Designing a minibinder against a CheX-like protein

The target is a chemotaxis phosphatase CheX-like protein from Pseudonocardiaceae, possibly just one domain of it: MTEALPVPKQVRDVLSDLFNKDVTVNIADVPSADDVSAVAVYTRDPGMTLHGVIGFDLQLAANAAAAMGLVPPGGAEACVEDGELSGLLTDILKEVCNILTVLFTRDGGPHVKFNALYTPAAAITGDIRPHLAALGNRLDLKVDIAGGYKGGMLSVVATP

The starting design is a 90-residue minibinder: GYYIWVGDEEFPAAVVMEHKGRLAVRYKNYYLASADGKKKLKDFIKEVLDKNNFKYDEEEVDKVESMSDEEIKELVLKLFKENGAKVIKQ

In silico complex, binder last:
């Protein structure tokens, strides 16, 4: 076994606290790379070494940002229909991703930082995309957010 | 894929699924695939069984290296079921 990622309950609790709403999570299959529309990249020192990535399908990306920013569910629906996040929801998703750094933080582990968010799917670079498909240390969740928002897929992947 | 609960835990401890046409087995937050090497997958399966204090025939599991992905899948599911784990396809 390798380095631990958080357990599903810990992810649920972080998301519920972040959104101030009930969140449910369920273990899911590894998603197709084609279903990932936003990727947050996390690095550690020295040298801004890639530590891990968090992948979102479009529906979760839009709804998580909307829930965080108190944007009505219809705002998230519009982004899903458009096939990409609005500028507003992208900025809010960056704040979500910054807080989600805690998912990589462990006692005695390296200092991990949120580096960048890549979205839409076409913006995900070739050096990042293989990490989404890598097996090994990963957690893949179907996430559901209360309050009329829709859920989606979250992948937390630690690099070796 | 197949989701496997050990004991009364809220979340499955293991997942058996297909990834890129090949068998993958997850225990807690770690996946290993038959494409990574069947010897490694065998050793991983034994480690998972041992960590849960599950009983198994070592000679049977040693055959994983010569099994097809489907045979390995059926063996893993059988071993979990024989040791009282709840197995659900989803």
């Amino acid at each position: 076994m390798t380095e631990a990622l958080p357990v599903p309950k810990q992810v649920r609790d972080v998301l519920s606290d972040l959104f101030n709403k009930d969140v449910t999570v369920n273990i899911a299959d590894v998603p197709s790379a084609d279903d990932v529309s936003a990727v947050a990249v996390y690095t550690r020192d020295p040298g801004m070494t890639l530590h891990g990535v968090i992948g979102f399908d479009l529906q979760l990306a839009a709804n998580a940002a909307a829930a965080m920013g108190l944007v009505p569910p219809g705002g998230a629906e519009a982004c899903v229909e458009d096939g990409e996040l609005s500028g507003l929801l992208t900025d809010i998703l960056k704040e979500v991703c910054n807080i989600l750094t805690v998912l990589f933080t462990r006692d005695g582990g390296p200092h991990v930082k949120f580096n960048a968010l890549y979205t839409p799917a076409a913006a995900i670079t070739g050096d990042i995309r293989p990490h989404l498909a890598a097996l090994g240390n990963r957690l893949d969740l179907k996430v559901d957010i209360a309050g009329g928002y829709k859920g989606g897929m979250l992948s937390v992947v630690a690099t070796p | 894929g197949y989701y496997i609960w050990v004991g009364d835990e809220e979340f499955p401890a293991a997942v058996v699924m297909e990834h890129k046409g090949r068998l993958a087995v997850r225990y807690k937050n770690y996946y290993l695939a038959s494409a990574d090497g069947k010897k490694k997958l065998k050793d991983f399966i034994k480690e998972v069984l041992d960590k849960n204090n599950f009983k198994y025939d070592e000679e049977e599991v040693d055959k994983v290296e010569s099994m097809s992905d489907e045979e390995i899948k059926e063996l893993v599911l059988k071993l979990f079921k024989e040791n009282g784990a709840k197995v659900i396809k989803q």

The site on the target combines strand residues V25, I27, R138, L139 and D140, helix residues P8, K9, R12 and A133, and loop residues near the N-terminus, at A28 to V30 and at L135 to N137. The binder meets it mostly with four strands and their loops, while its first helix reaches the target's M1. All structures and outcomes here are computed predictions, untested by experiment. Each candidate carries one or two swaps in the binder and is compared with the current lead, initially the starting design.

The first candidate, H19->M + A33->F, is predicted to be strongly deleterious. The binder's H19, on strand 2, rests against the target's V30 and L135 and hydrogen bonds to the backbone of A133, while its own A33, on strand 4, only grazes L135. Methionine gives up the ring and its hydrogen bond donor, and phenylalanine may need more room than is available. Either could explain why no reliable complex emerges.

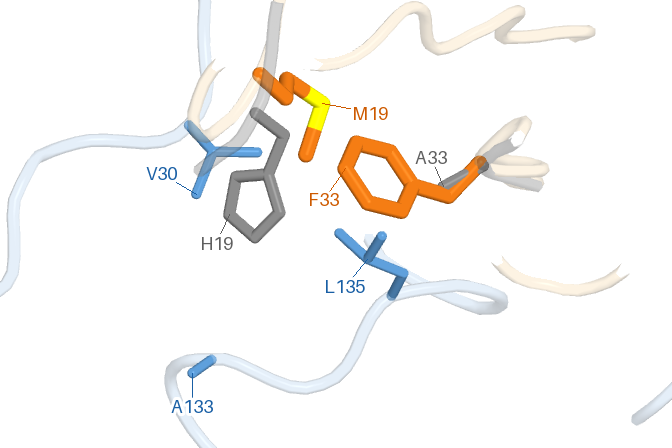
H19->M + A33->F near target V30, A133 and L135, with old side chains in gray, new ones in orange and target residues in blue. Here and below, any dashes link polar atoms that lie close in one sampled model; the text counts only contacts that most of the models share.

E10->Q + M17->V comes out far behind in the prediction. The binder's loop residue E10 forms a salt bridge with the target's R12, and M17, on strand 2, lies across the target's D29 and V30. Glutamine removes the charge and valine shortens the reach, so two contacts are at risk together, and the binder's placement becomes uncertain.

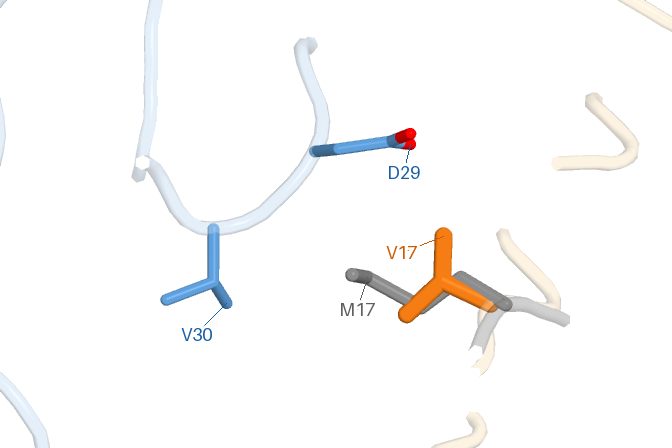
M17->V, overlaid on the lead's pose, beside target D29 and V30.

With A24->N + F44->R, the modelled interface deteriorates sharply. The binder's A24 sits on strand 3 at the edge of the target's L135, and F44, in the first helix, leans on the target's M1. Both swaps put polar groups beside hydrophobic side chains, a plausible cost, though there is no dependable pose in which to check it.

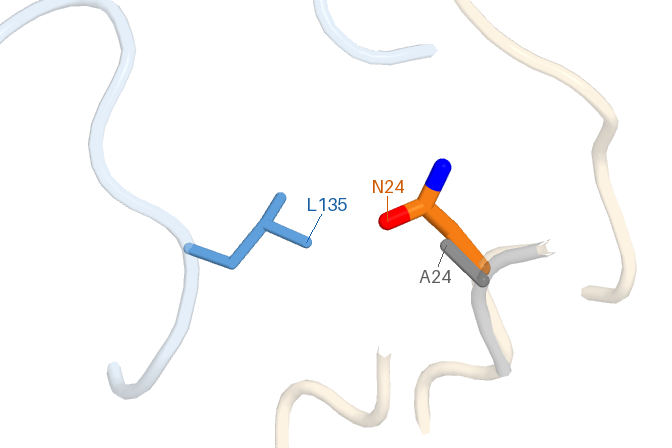
A24->N, overlaid on the lead's pose, next to target L135.

E10->P + K51->W is computed to be highly unfavorable. Proline cannot pair with the target's R12 and also restricts the binder's loop backbone. Tryptophan adds bulk in the first helix, where the binder's K51 only brushes the target's M1. The docking is no longer well defined, and the two effects cannot be separated.

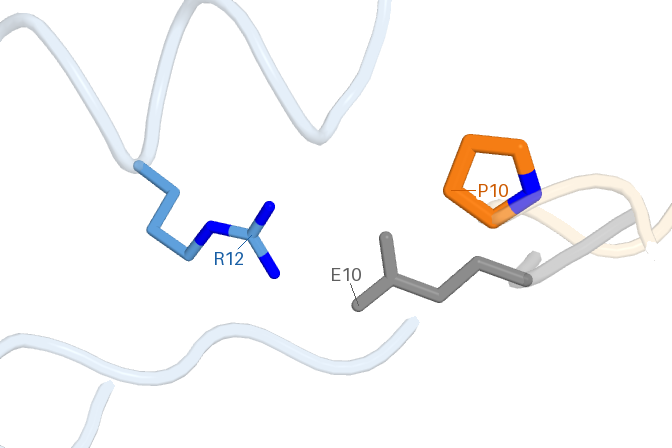
E10->P, overlaid on the lead's pose, facing target R12.

E10->Q on its own also lands far behind in the prediction, again without a convincing complex. Glutamine is nearly the same size and shape as glutamate, so the missing negative charge opposite the target's R12 is the likely cause. This swap would have been enough to sink the earlier pair, which leaves the effect of M17->V unknown.

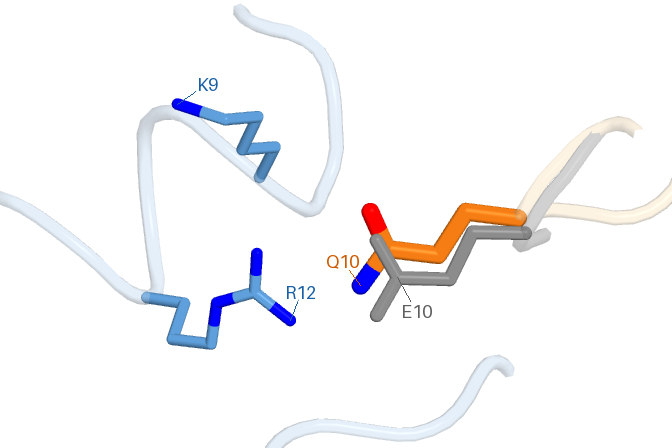
E10->Q, overlaid on the lead's pose, with target K9 and R12.

H19->Y is predicted to be beneficial. Like histidine, tyrosine sits against the target's V30 and L135 and hydrogen bonds to the backbone of A133. The contacts are the same in kind, so any explanation is an inference: the larger ring may cover the hydrophobic pair better while still offering a donor. The gain comes even though the binder's Y27, F44 and E47 lose touch with the target's M1. This candidate becomes the current lead.

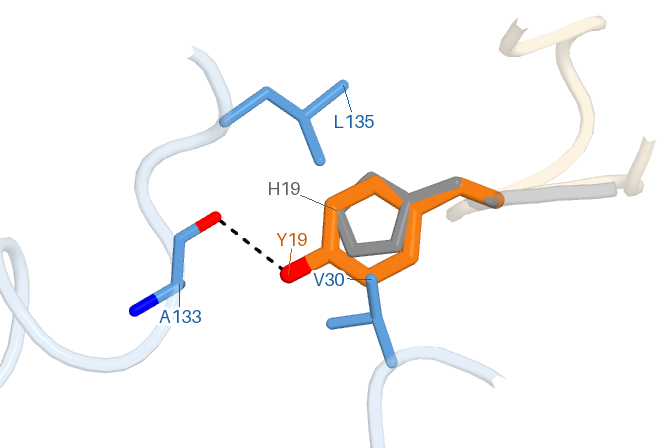
H19->Y among target V30, A133 and L135.

For Y3->W + Y30->M, the prediction is a large step backward. The binder's Y3, on strand 1, lies against the target's I27 and A28 and hydrogen bonds to both the backbone and side chain of D29. Its Y30, on strand 4, covers the target's M1, G136 and N137. Tryptophan lacks the hydroxyl that probably anchors Y3, but methionine alters the other contact at the same time, so the unresolved pose cannot be pinned on either.

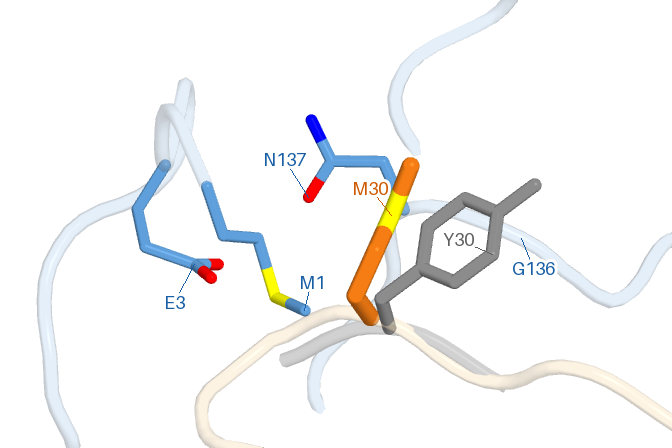
Y30->M alongside target M1, E3, G136 and N137.

A24->E is computed to be very unfavorable, and the binder finds no settled position. Alanine makes only marginal contact with the target's L135, yet this single swap is enough to upset the complex. A longer, charged side chain may crowd that hydrophobic patch or be forced to shed water there with no partner to compensate.

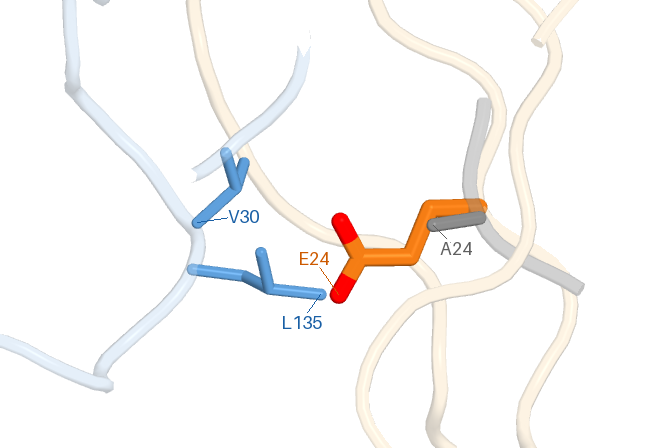
A24->E, overlaid on the lead's pose, near target V30 and L135.

The modelled interface deteriorates badly with N29->T + Y30->L. The binder's N29, in the loop before strand 4, hydrogen bonds to the backbone of the target's L5 and makes a backbone-to-backbone bond with R138. Asparagine tolerates turn conformations that beta-branched threonine resists, so the loop may be strained. Leucine also removes the neighboring ring, and no trustworthy arrangement remains to show which matters.

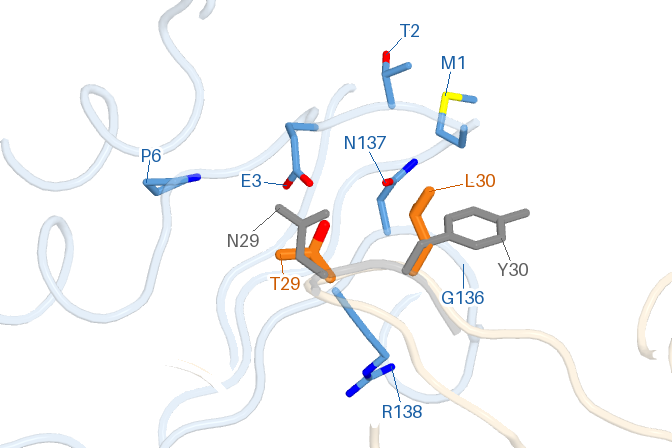
N29->T + Y30->L, overlaid on the lead's pose, with target M1, E3, G136, N137 and R138.

Y3->E + Y30->F falls far behind in the prediction, leaving the binding mode unclear. At binder position 30, phenylalanine removes only a hydroxyl. At position 3, glutamate takes away the ring that meets the target's I27 and A28 and brings a negative charge toward D29. That looks the harsher change, although the pair does not prove it.

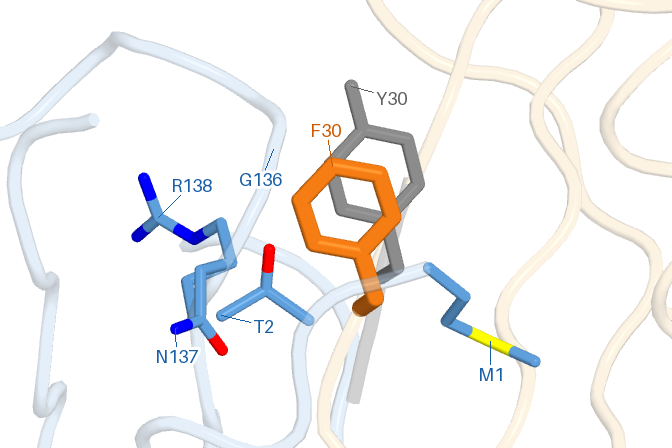
Y30->F near target M1, G136, N137 and R138.

F11->M + A33->V is predicted to be severely deleterious. The binder's loop residue F11 nestles against the target's P8, K9 and V25, where a flexible methionine may not replace a flat ring. Valine adds branching at binder position 33, close to the target's L135. Both are possible reasons for the lack of a credible complex.

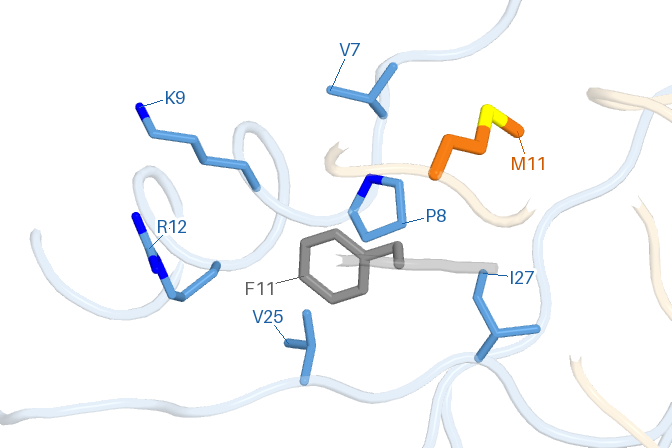
F11->M beside target P8, K9, V25 and I27.

N29->G + K51->E comes out ahead in the prediction. Glycine gives up the hydrogen bond to the target's L5 but keeps the backbone bond to R138. The binder's R26 leaves the target's I27 and gains its own hydrogen bond to the R138 backbone, while Y27 and F44 return to the target's M1. E51 just brushes M1, where lysine had no steady contact in the lead. Glycine may let the turn settle more easily, which would fit the trouble with threonine, but neither swap is tested alone. Both are carried into the new lead.

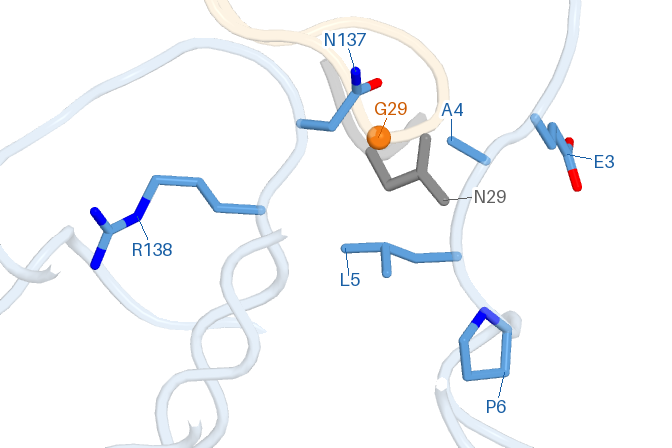
N29->G with target E3, L5, N137 and R138.

M17->Y + Y30->N is computed to be strongly unfavorable, with no clear docking. A rigid ring at binder position 17 may not fit where methionine bends over the target's D29 and V30. Asparagine at position 30 offers much less nonpolar surface to the target's G136 and N137. Either change could be responsible.

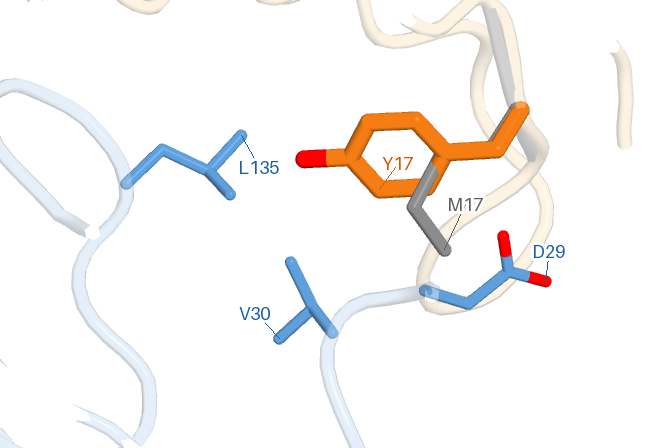
M17->Y, overlaid on the lead's pose, near target D29, V30 and L135.

With Y30->L + L32->V, the modelled interface improves. The binder's L30 still rests on the target's G136 but no longer on N137, and R26 gains a contact with the target's L139. Neither leucine nor valine at binder position 32 steadily touches the target, so any effect there is presumably indirect, perhaps through valine's preference for strands. The credit is shared, but position 30 evidently does not require a ring. The earlier setback with Y30->L may therefore reflect its partner, N29->T, or the different background. This pair joins the current lead.

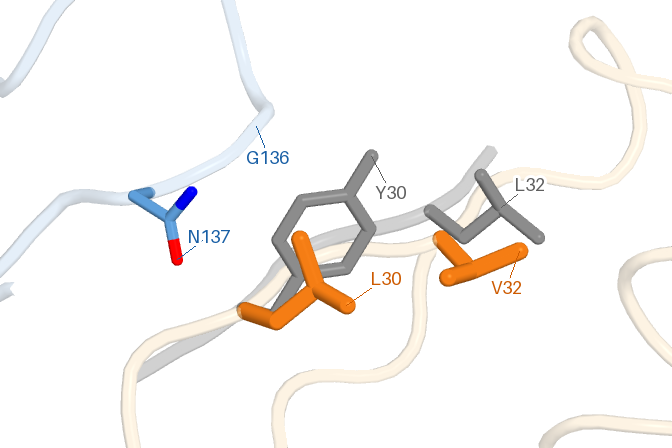
Y30->L + L32->V by target G136 and N137.

A24->W + L30->N drops far behind in the prediction, and the binder cannot be placed reliably. Tryptophan puts the largest side chain where alanine sits beside the target's L135, and asparagine makes the contact with the target's G136 polar. Every replacement tried at binder position 24 is larger than alanine, so limited space is one explanation that fits them all.

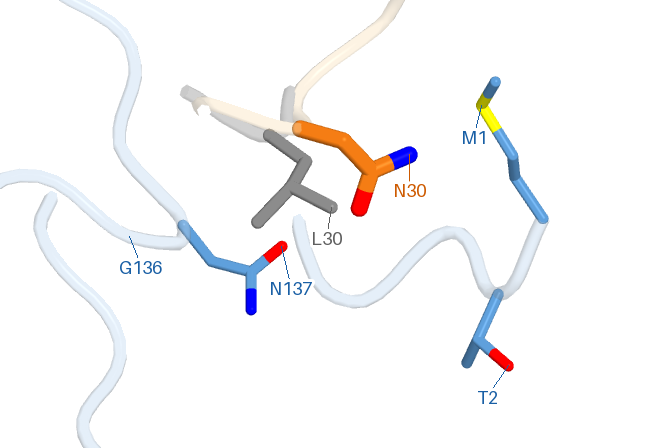
L30->N, overlaid on the lead's pose, near target M1, G136 and N137.

K28->E is predicted to be neutral. The binder's K28, in a loop, only skims the target's E3, and glutamate skims T2 instead. That a charge reversal matters so little suggests a peripheral, solvent-exposed position. The current lead keeps its lysine.

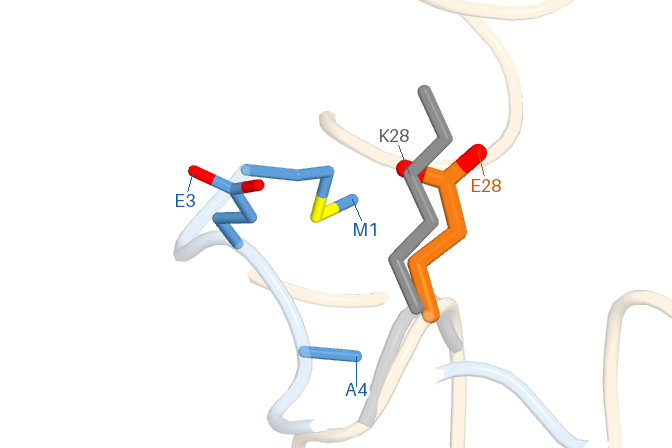
K28->E next to target M1, E3 and A4.

E51->F comes out behind in the prediction. Phenylalanine in the binder's first helix makes fuller contact with the target's M1 than glutamate does, but the binder's R26 loses its contact with the target's L139. Extra packing on a probably mobile chain end may not repay a disturbance along the target's strand. The current lead keeps E51.

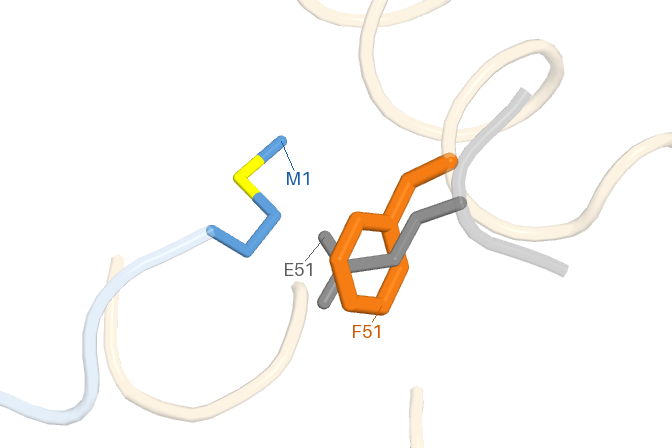
E51->F against target M1.

The best design overall carries H19->Y + N29->G + Y30->L + L32->V + K51->E. It comes out far ahead of the starting design, with a confidently predicted interface.

Its sequence is: GYYIWVGDEEFPAAVVMEYKGRLAVRYKGLYVASADGKKKLKDFIKEVLDENNFKYDEEEVDKVESMSDEEIKELVLKLFKENGAKVIKQ

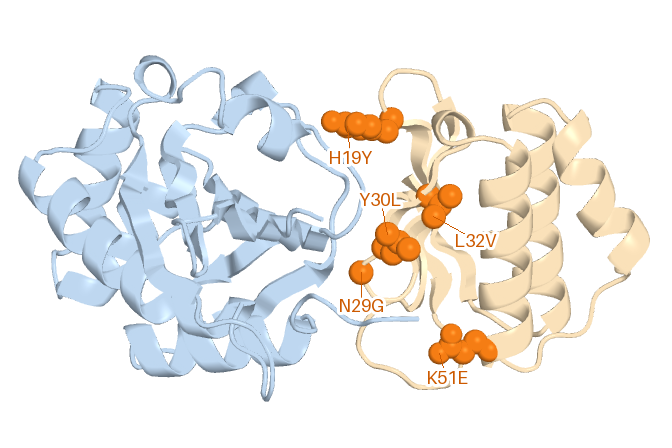
The final complex, with the target in pale blue, the binder in pale orange and side chains that differ from the start as orange spheres.

The predictions favor a binder that covers the target's V30 and L135 with aromatic side chains while hydrogen bonding to the nearby backbone. The binder's Y19 does this at the target's A133, and Y31 through its backbone at G136. Next to them, the favored design has glycine at binder position 29 and leucine at 30, with G29 and R26 bonding to the backbone of the target's R138. An acidic side chain at binder position 10, facing the target's R12, is the clearest single requirement.

The favored interface also keeps the binder's Y3 against the target's I27 to D29, F11 against P8, K9 and V25, and M17 across D29 and V30, although these positions are only changed in pairs. The predictions argue against neutralizing the binder's E10, putting large or charged residues at 24, or adding aromatic bulk at 51 to reach the target's M1. With less certainty, since the evidence comes from paired swaps, they also favor keeping binder position 33 small and avoiding asparagine at 30.